Designing a minibinder against a cellobiose-specific IIA component

The target was the IIA component of a cellobiose-specific phosphotransferase system from Bacillota. Its site was a helical surface rich in leucine and isoleucine, interspersed with charged residues.

Target sequence: MITEEMKEQFNEQSMLMILHAGDAREKVNEALDQAMTGAYNTAAELIKEAKENINKSHKIQTVQVQKEAKEEAYYYSMLFAHAQDTLMTVQSEYNITKKLIPLLERLEQKINEIA

Starting binder, three helices in 71 residues: MSSSSERLLVSALYRYLKNKLQDKEFKGGKFSEKARKFLERMITELEKIMNGEYSADEFIKKLYKIIDEVV

Here is the predicted structure of the unmutated complex.
């Protein structure tokens, strides 16, 4: 049986998921901008910070999914669905940007070698 | 390219490569013929991936291979 208090807590946690995912996205975007200027070490540090925020958001999601399954207290929330979509999208952007940064560095090295 | 993450990757690389070509040419410098051909090949491969069905991971591996092939 899901109560109004349980719904309120669930929505609050969904908002925290979105907040942490948003903070991670901001770091990913800044990392990409830094890499475009050749600041590869700074970009790598920003990617580490993005991961920390992704981890915070993932923890919340895991706890909520486990709690719903354990208690059989399922509550459909468009806010939680949005939070999950946001986190998954940011995770994908993080994964791609993390791989792109060393590629840009390698590309610059090659251009300098054959210049 | 169907995902926002893949569009981010392609857009970033396209912008990077175009800026490299433009900066050299616009400022009176020139890439060697070899470097210019390399950059043009990278741009061409990017366009193929935009039209094809490669995943971002397959694309990244392909670019590393091309980068390593150029002498």
């Amino acid at each position: 049986m899901i109560t109004e208090e349980m719904k309120e807590q669930f929505n609050e946690q969904s908002m925290l998921m979105i907040l942490h995912a948003g903070d991670a996205r901001e770091k990913v975007n800044e990392a990409l901008d830094q890499a475009m200027t050749g600041a590869y070490n700074t970009a790598a540090e920003l990617i580490k910070e993005a991961k920390e925020n992704i981890n915070k958001s993932h923890k919340i999601q895991t706890v909520q999914v486990q709690k719903e399954a354990k208690e059989e207290a399922y509550y459909y929330s468009m806010l939680f669905a949005h939070a999950q979509d946001t986190l998954m999208t940011v995770q994908s952007e993080y994964n791609i940007t993390k791989k792109l940064i060393p590629l840009l560095e390698r590309l610059e090295q090659k251009i300098n070698e054959i210049a | 390219m169907s995902s926002s993450s893949e569009r981010l990757l392609v857009s970033a690389l396209y912008r990077y490569l175009k800026n490299k070509l433009q900066d050299k040419e616009f400022k009176g410098g020139k890439f060697s013929e070899k470097a210019r051909k390399f950059l043009e090949r990278m741009i061409t491969e990017l366009e193929k991936i935009m039209n094809g069905e490669y995943s971002a991971d397959e694309f990244i591996k392909k670019l590393y291979k091309i980068i390593d092939e150029v002498v």

All structures and binding outcomes here came from computational prediction, not experiment. Each variant was compared with the parent sequence, the best design to that point. Substituted residues belonged to the binder, and their contact partners to the target.

1. The first variant had tyrosine in place of Leu13, arginine in place of Lys34 and glutamate in place of Leu63. Both leucines had touched Leu103, and the lysine Ile114. Predicted binding was greatly impaired, with no reliable placement. Charge beside a target leucine was plausibly unfavorable.

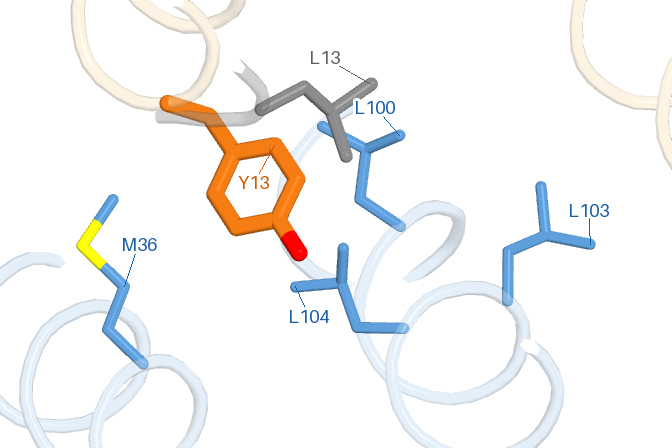
Tyrosine (orange) in place of Leu13 (gray), with target Met36, Leu100, Leu103 and Leu104 (blue). Here and below, any dashes link polar atoms that lie close in one sampled model; the description keeps to bonds found in a majority of the models.

2. Phenylalanine in place of Leu13 and tyrosine in place of Leu63 accompanied arginine in place of Ile67, which had contacted Arg106, Leu107 and Lys110. These were predicted to impair binding severely, leaving the arrangement uncertain. Like charges may have repelled.

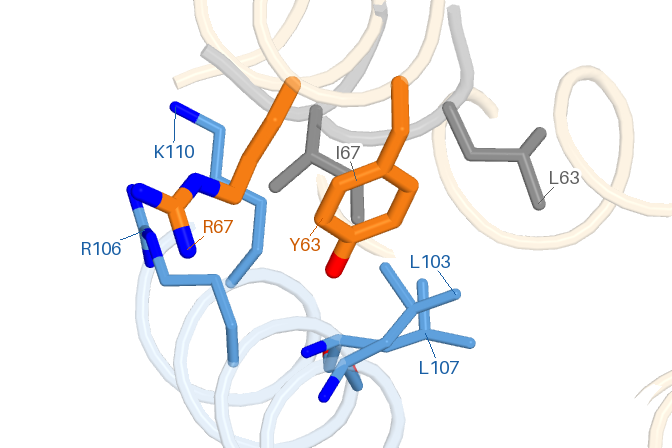
Arginine in place of Ile67 and tyrosine in place of Leu63, with target Leu103, Arg106, Leu107 and Lys110.

3. Isoleucine in place of Leu13, phenylalanine in place of Leu39 and serine in place of Met42 changed partners of Leu100, Ile111 and Leu107, respectively. Modelled binding was greatly impaired. No dependable complex emerged to explain why.

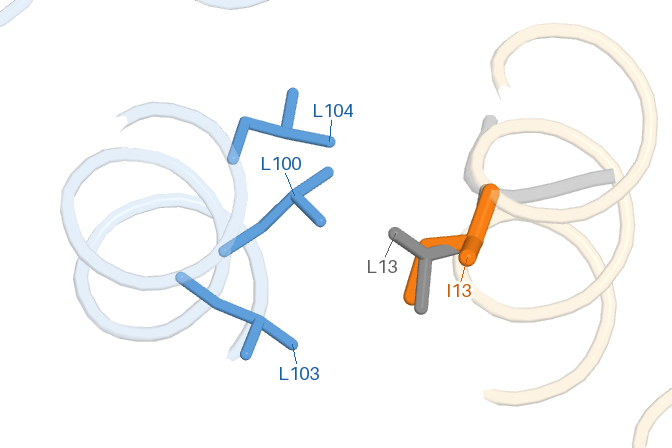
Isoleucine in place of Leu13, with target Leu100, Leu103 and Leu104.

4. This variant carried histidine in place of Phe38, proline in place of Ile60 and phenylalanine in place of Ile67. The originals' contacts had stretched from Lys99 to Ile114. Predicted binding suffered heavily, and the binder's position was unresolved. Proline may have disrupted its third helix.

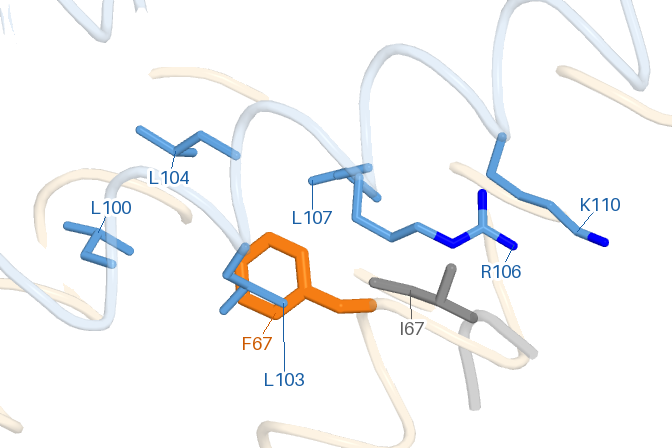
Phenylalanine in place of Ile67, with target Arg106, Leu107 and Lys110.

5. Arginine stood in place of Lys20, Leu39 and Tyr64, which had respectively grazed Glu108, touched Ile111 and hydrogen-bonded to the Leu103 backbone. This was predicted to impair binding greatly, without a credible complex. The added charges probably suited the hydrophobic surface poorly.

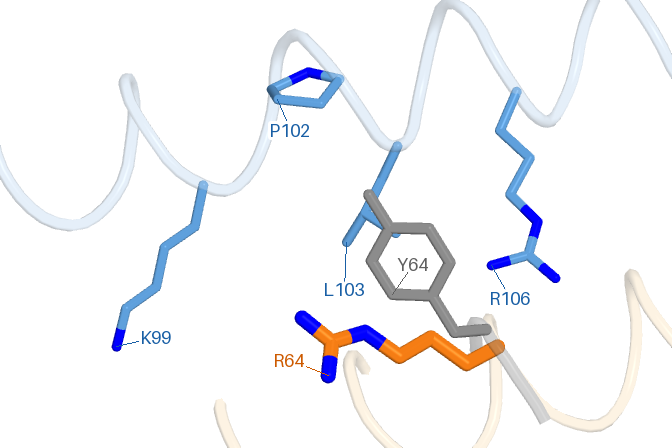
Arginine in place of Tyr64, with target Leu103 and Arg106.

6. Isoleucine in place of Leu13, tyrosine in place of Met42 and glutamate in place of Ala56 altered neighbors of target Leu100, Leu107 and Ile96. Computed binding was impaired. Isoleucine kept only Leu103 and the other two held no lasting contact, suggesting thinner hydrophobic coverage.

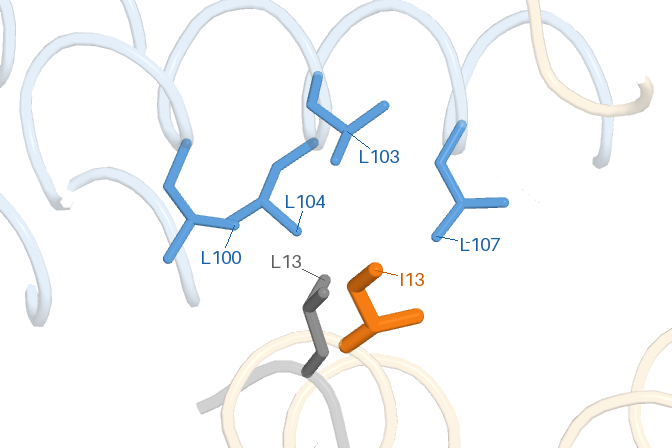
Isoleucine in place of Leu13, with target Leu100, Leu103 and Leu107.

7. Next came tyrosine in place of Leu8, phenylalanine in place of Tyr16 and asparagine in place of Val71. Leu8 had touched Glu93, Tyr16 had covered Met36, Leu104 and Leu107, and Val71 was peripheral. The variant was predicted to improve binding greatly and became the parent sequence. Tyr8 added Ile96 and a hydrogen bond to Thr97, Phe16 added Glu108, and Asn71 stayed peripheral. Both rings plausibly fitted better, although their contributions were not separated.

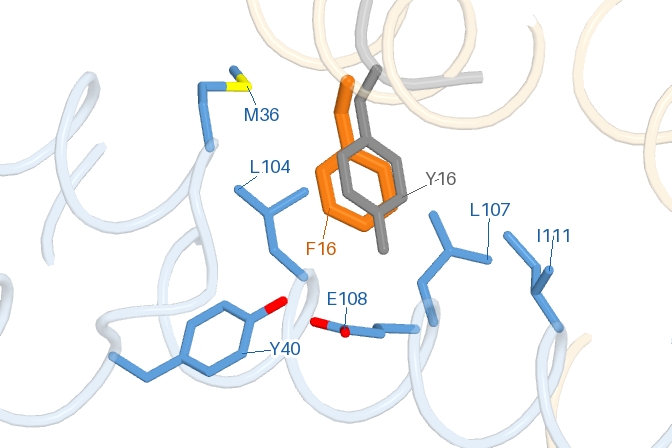
Phenylalanine in place of Tyr16, with target Met36, Leu104, Leu107 and Glu108.

8. Leucine in place of Phe16 came with phenylalanine in place of Leu17 and arginine in place of Lys24. Only Phe16 had made substantial contact. Predicted binding was sharply impaired. Leu16 lost Leu107 and Glu108, and although Phe17 reached Leu107, it apparently could not compensate.

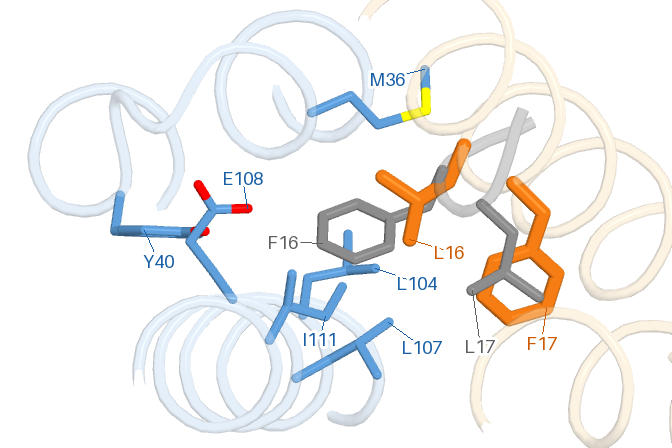
Leucine in place of Phe16 and phenylalanine in place of Leu17, with target Met36, Leu104 and Leu107.

9. Proline in place of Leu9, lysine in place of Arg15 and methionine in place of Leu63 followed. Leu9 had covered Ile96 and Leu100, and Arg15 had formed a salt bridge with Asp33. Modelled binding deteriorated greatly. The binder shifted, Lys15 disengaged and Pro9 merely brushed the target, perhaps through helix distortion. Met63 retained Leu103.

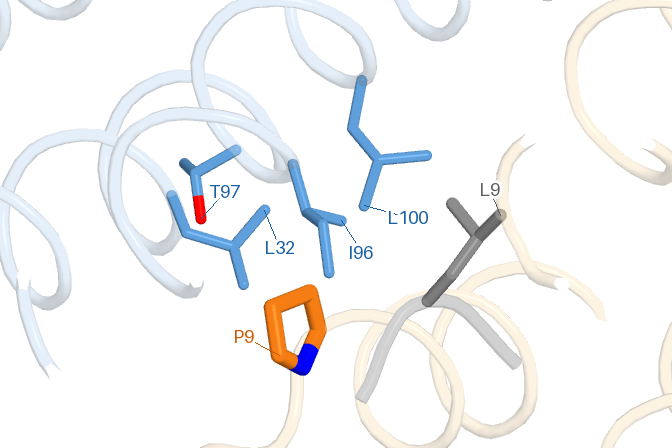
Proline in place of Leu9, with target Ile96 and Leu100.

10. Leucine in place of Phe31 joined glutamate in place of Phe38 and proline in place of Asp57. Phe38 had spanned Leu107, Lys110, Ile111 and Ile114, while Asp57 had paired with Lys99. The substitutions were predicted to impair binding. Glu38 kept only Ile114 and the salt bridge vanished, both likely costs.

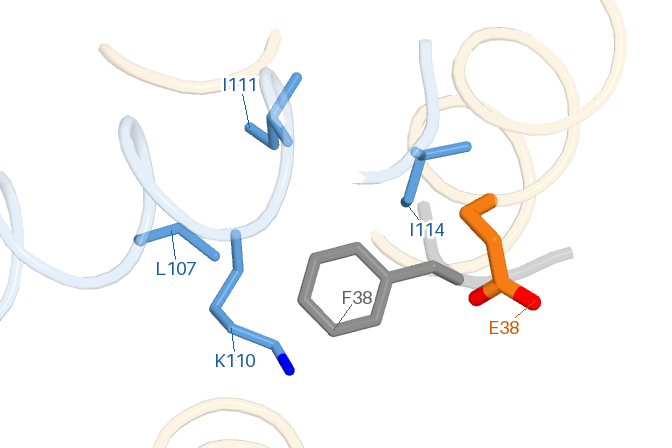
Glutamate in place of Phe38, with target Leu107, Lys110, Ile111 and Ile114.

11. Lysine in place of Tyr8, phenylalanine in place of Leu17 and tryptophan in place of Tyr64 were combined. The tyrosines had hydrogen-bonded to Thr97 and the Leu103 backbone. Predicted binding was impaired. Their replacements preserved the packing but neither bond, suggesting that the hydroxyls mattered.

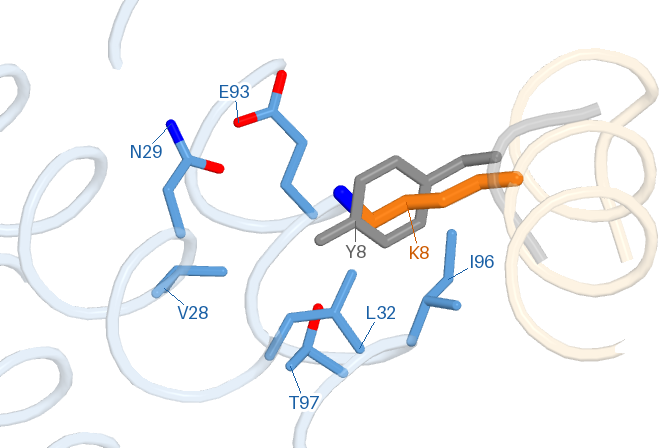
Lysine in place of Tyr8, with target Glu93, Ile96 and Thr97.

12. Valine in place of Leu9, isoleucine in place of Ala12 and methionine in place of Phe16 changed partners of Leu100, Leu32 and Leu104, respectively. They were predicted to impair binding severely. Val9 lost Leu100 and Met16 kept only Met36, probably leaving target leucines less well covered.

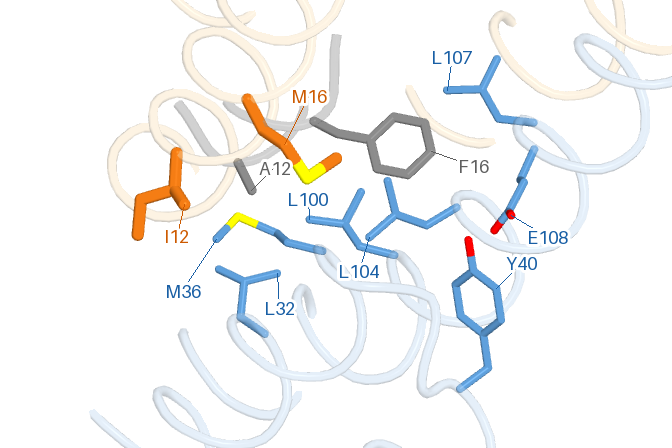
Methionine in place of Phe16 and isoleucine in place of Ala12, with target Leu32, Met36 and Leu104.

13. Serine in place of Tyr8, threonine in place of Leu13 and lysine in place of Arg15 altered partners of Thr97, Leu100 and Asp33. Computed binding was greatly impaired. Thr13 met Leu104 instead, while Ser8 and Lys15 disengaged. Positive charge alone seemed insufficient to hold Asp33.

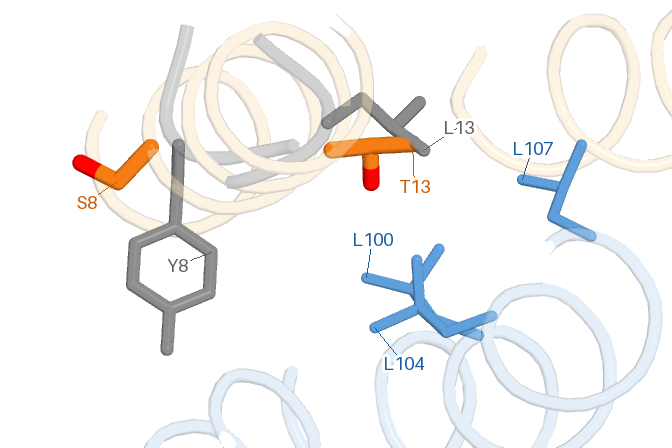
Serine in place of Tyr8 and threonine in place of Leu13, with target Leu100, Leu104 and Leu107.

14. This variant had valine in place of Ser5, phenylalanine in place of Tyr8 and leucine in place of Arg15, formerly polar partners of Ser92, Thr97 and Asp33. Predicted binding fell steeply. The replacements touched Ile96, Leu32 and Met36, apparently a poor exchange for hydrogen bonds and a salt bridge.

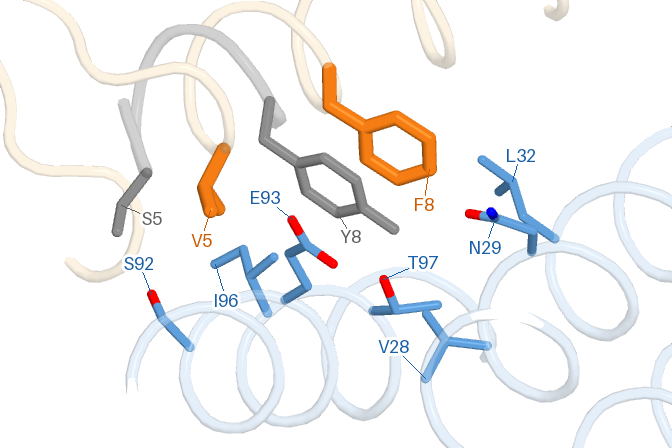
Phenylalanine in place of Tyr8 and valine in place of Ser5, with target Leu32, Ser92, Ile96 and Thr97.

15. Methionine in place of Arg15, phenylalanine in place of Leu63 and tyrosine in place of Ile67 changed partners of Asp33, Leu103 and Leu107. They were predicted to impair binding greatly. Phe63 gained Leu107, but Tyr67 lost it along with Arg106, and Met15 formed no salt bridge. Those losses probably dominated.

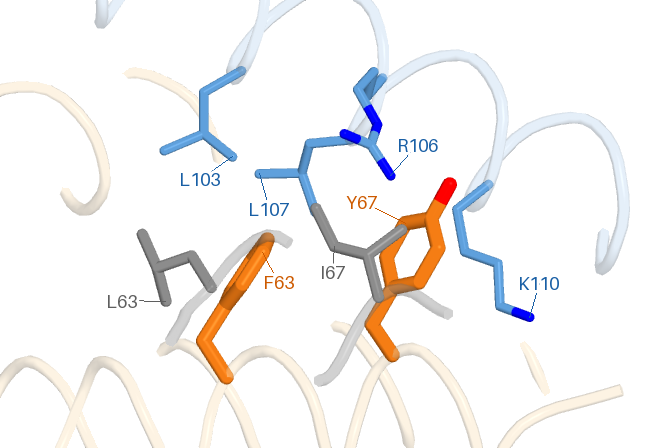
Tyrosine in place of Ile67 and phenylalanine in place of Leu63, with target Leu103, Leu107 and Lys110.

16. Valine in place of Leu13 accompanied glutamate in place of Tyr64 and valine in place of Asp68. The latter two originals had engaged Arg106. Modelled binding was severely impaired. Glu64 took over Asp68's salt bridge, which seemingly could not replace tyrosine's packing and hydrogen bond.

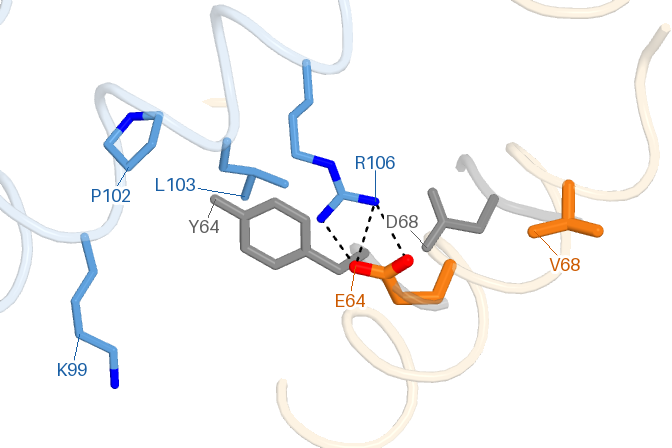
Glutamate in place of Tyr64 and valine in place of Asp68, with target Leu103 and Arg106.

17. Tyrosine in place of both Leu13 and Phe31 came with arginine in place of Ser32. Leu13 had touched Leu100, and Ser32 had hydrogen-bonded to the Ile114 backbone. Predicted binding was greatly impaired. That bond disappeared, and Tyr13 met Leu104 and Leu107 instead, perhaps fitting leucine's space poorly.

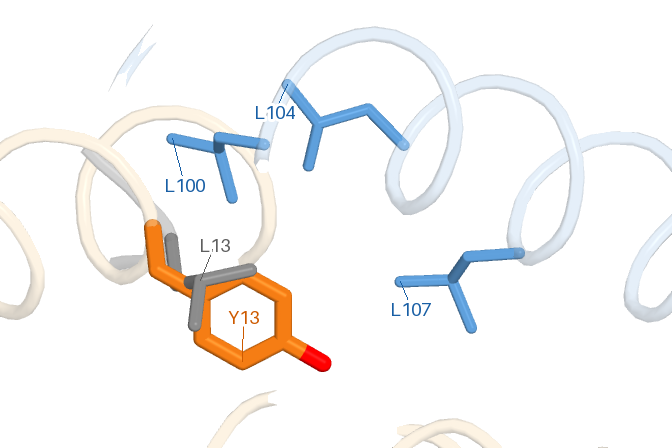
Tyrosine in place of Leu13, with target Leu100, Leu104 and Leu107.

18. Glycine in place of Met1 joined glutamine in place of Lys20 and phenylalanine in place of Leu39. Met1 had lacked a stable partner, Lys20 had formed a salt bridge with Glu108, and Leu39 had grazed Ile111. The variant was predicted to improve binding and became the parent sequence. Gln20 and Phe39 both rested against Ile111, and binder Lys24 gained a hydrogen bond to Asn112. Together these plausibly outweighed the lost bridge.

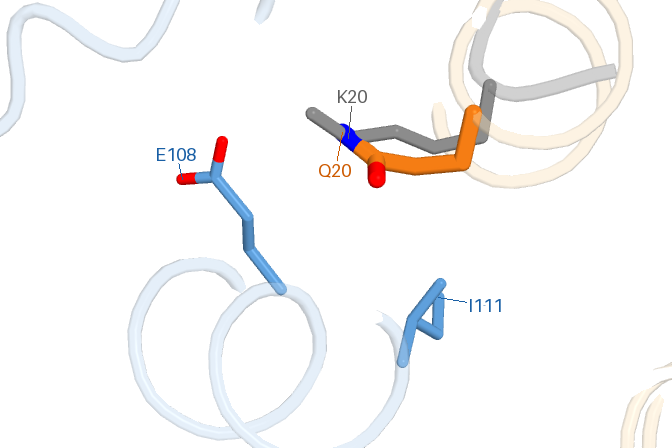
Glutamine in place of Lys20, with target Glu108 and Ile111.

19. Glutamine in place of Lys24, leucine in place of Phe38 and glycine in place of Glu69 followed. Lys24 and Phe38 had touched Ile111, whereas Glu69 had no regular partner. Predicted binding was impaired. The binder shifted, Gln24 disengaged and Leu38 kept only Leu107, suggesting a loosened anchor.

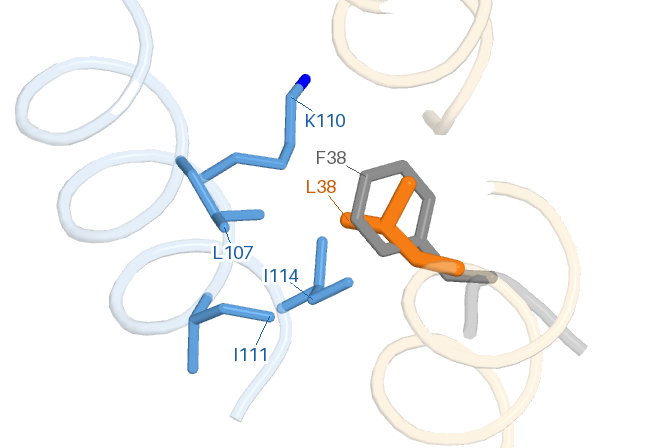
Leucine in place of Phe38, with target Leu107, Ile111 and Ile114.

Variant 18 was the best overall, with predicted binding greatly improved over the start. It carried forward Tyr8, Phe16 and Asn71 from variant 7 and added Gly1, Gln20 and Phe39.

Final binder: GSSSSERYLVSALYRFLKNQLQDKEFKGGKFSEKARKFFERMITELEKIMNGEYSADEFIKKLYKIIDEVN

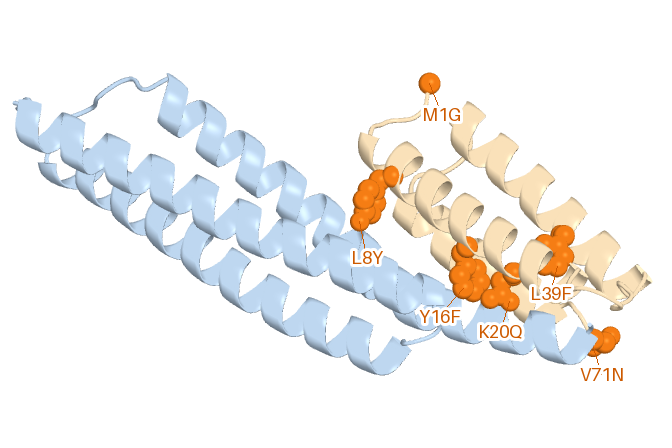
The final complex, with the target pale blue, the binder pale orange and side chains differing from the start as orange spheres.

The predictions favored close hydrophobic coverage, although grouped substitutions left individual preferences as inferences. Binder Leu9, Leu13, Leu63 and Ile67 supplied aliphatic packing along target Ile96, Leu100, Leu103 and Leu107. Phenylalanine suited binder position 16, against Met36 and Leu104, and positions 38 and 39, against Ile111 alongside Gln20.

They also favored specific polar partners: hydroxyls at binder Ser5, Tyr8, Ser32 and Tyr64, a hydrogen bond from Lys24, and salt bridges from Arg15, Asp57 and Asp68 to target Asp33, Lys99 and Arg106. They disfavored combinations that put proline in helices, charged the hydrophobic positions, replaced binder Leu13 or Arg15, or removed the rings at 8, 16, 38 and 64.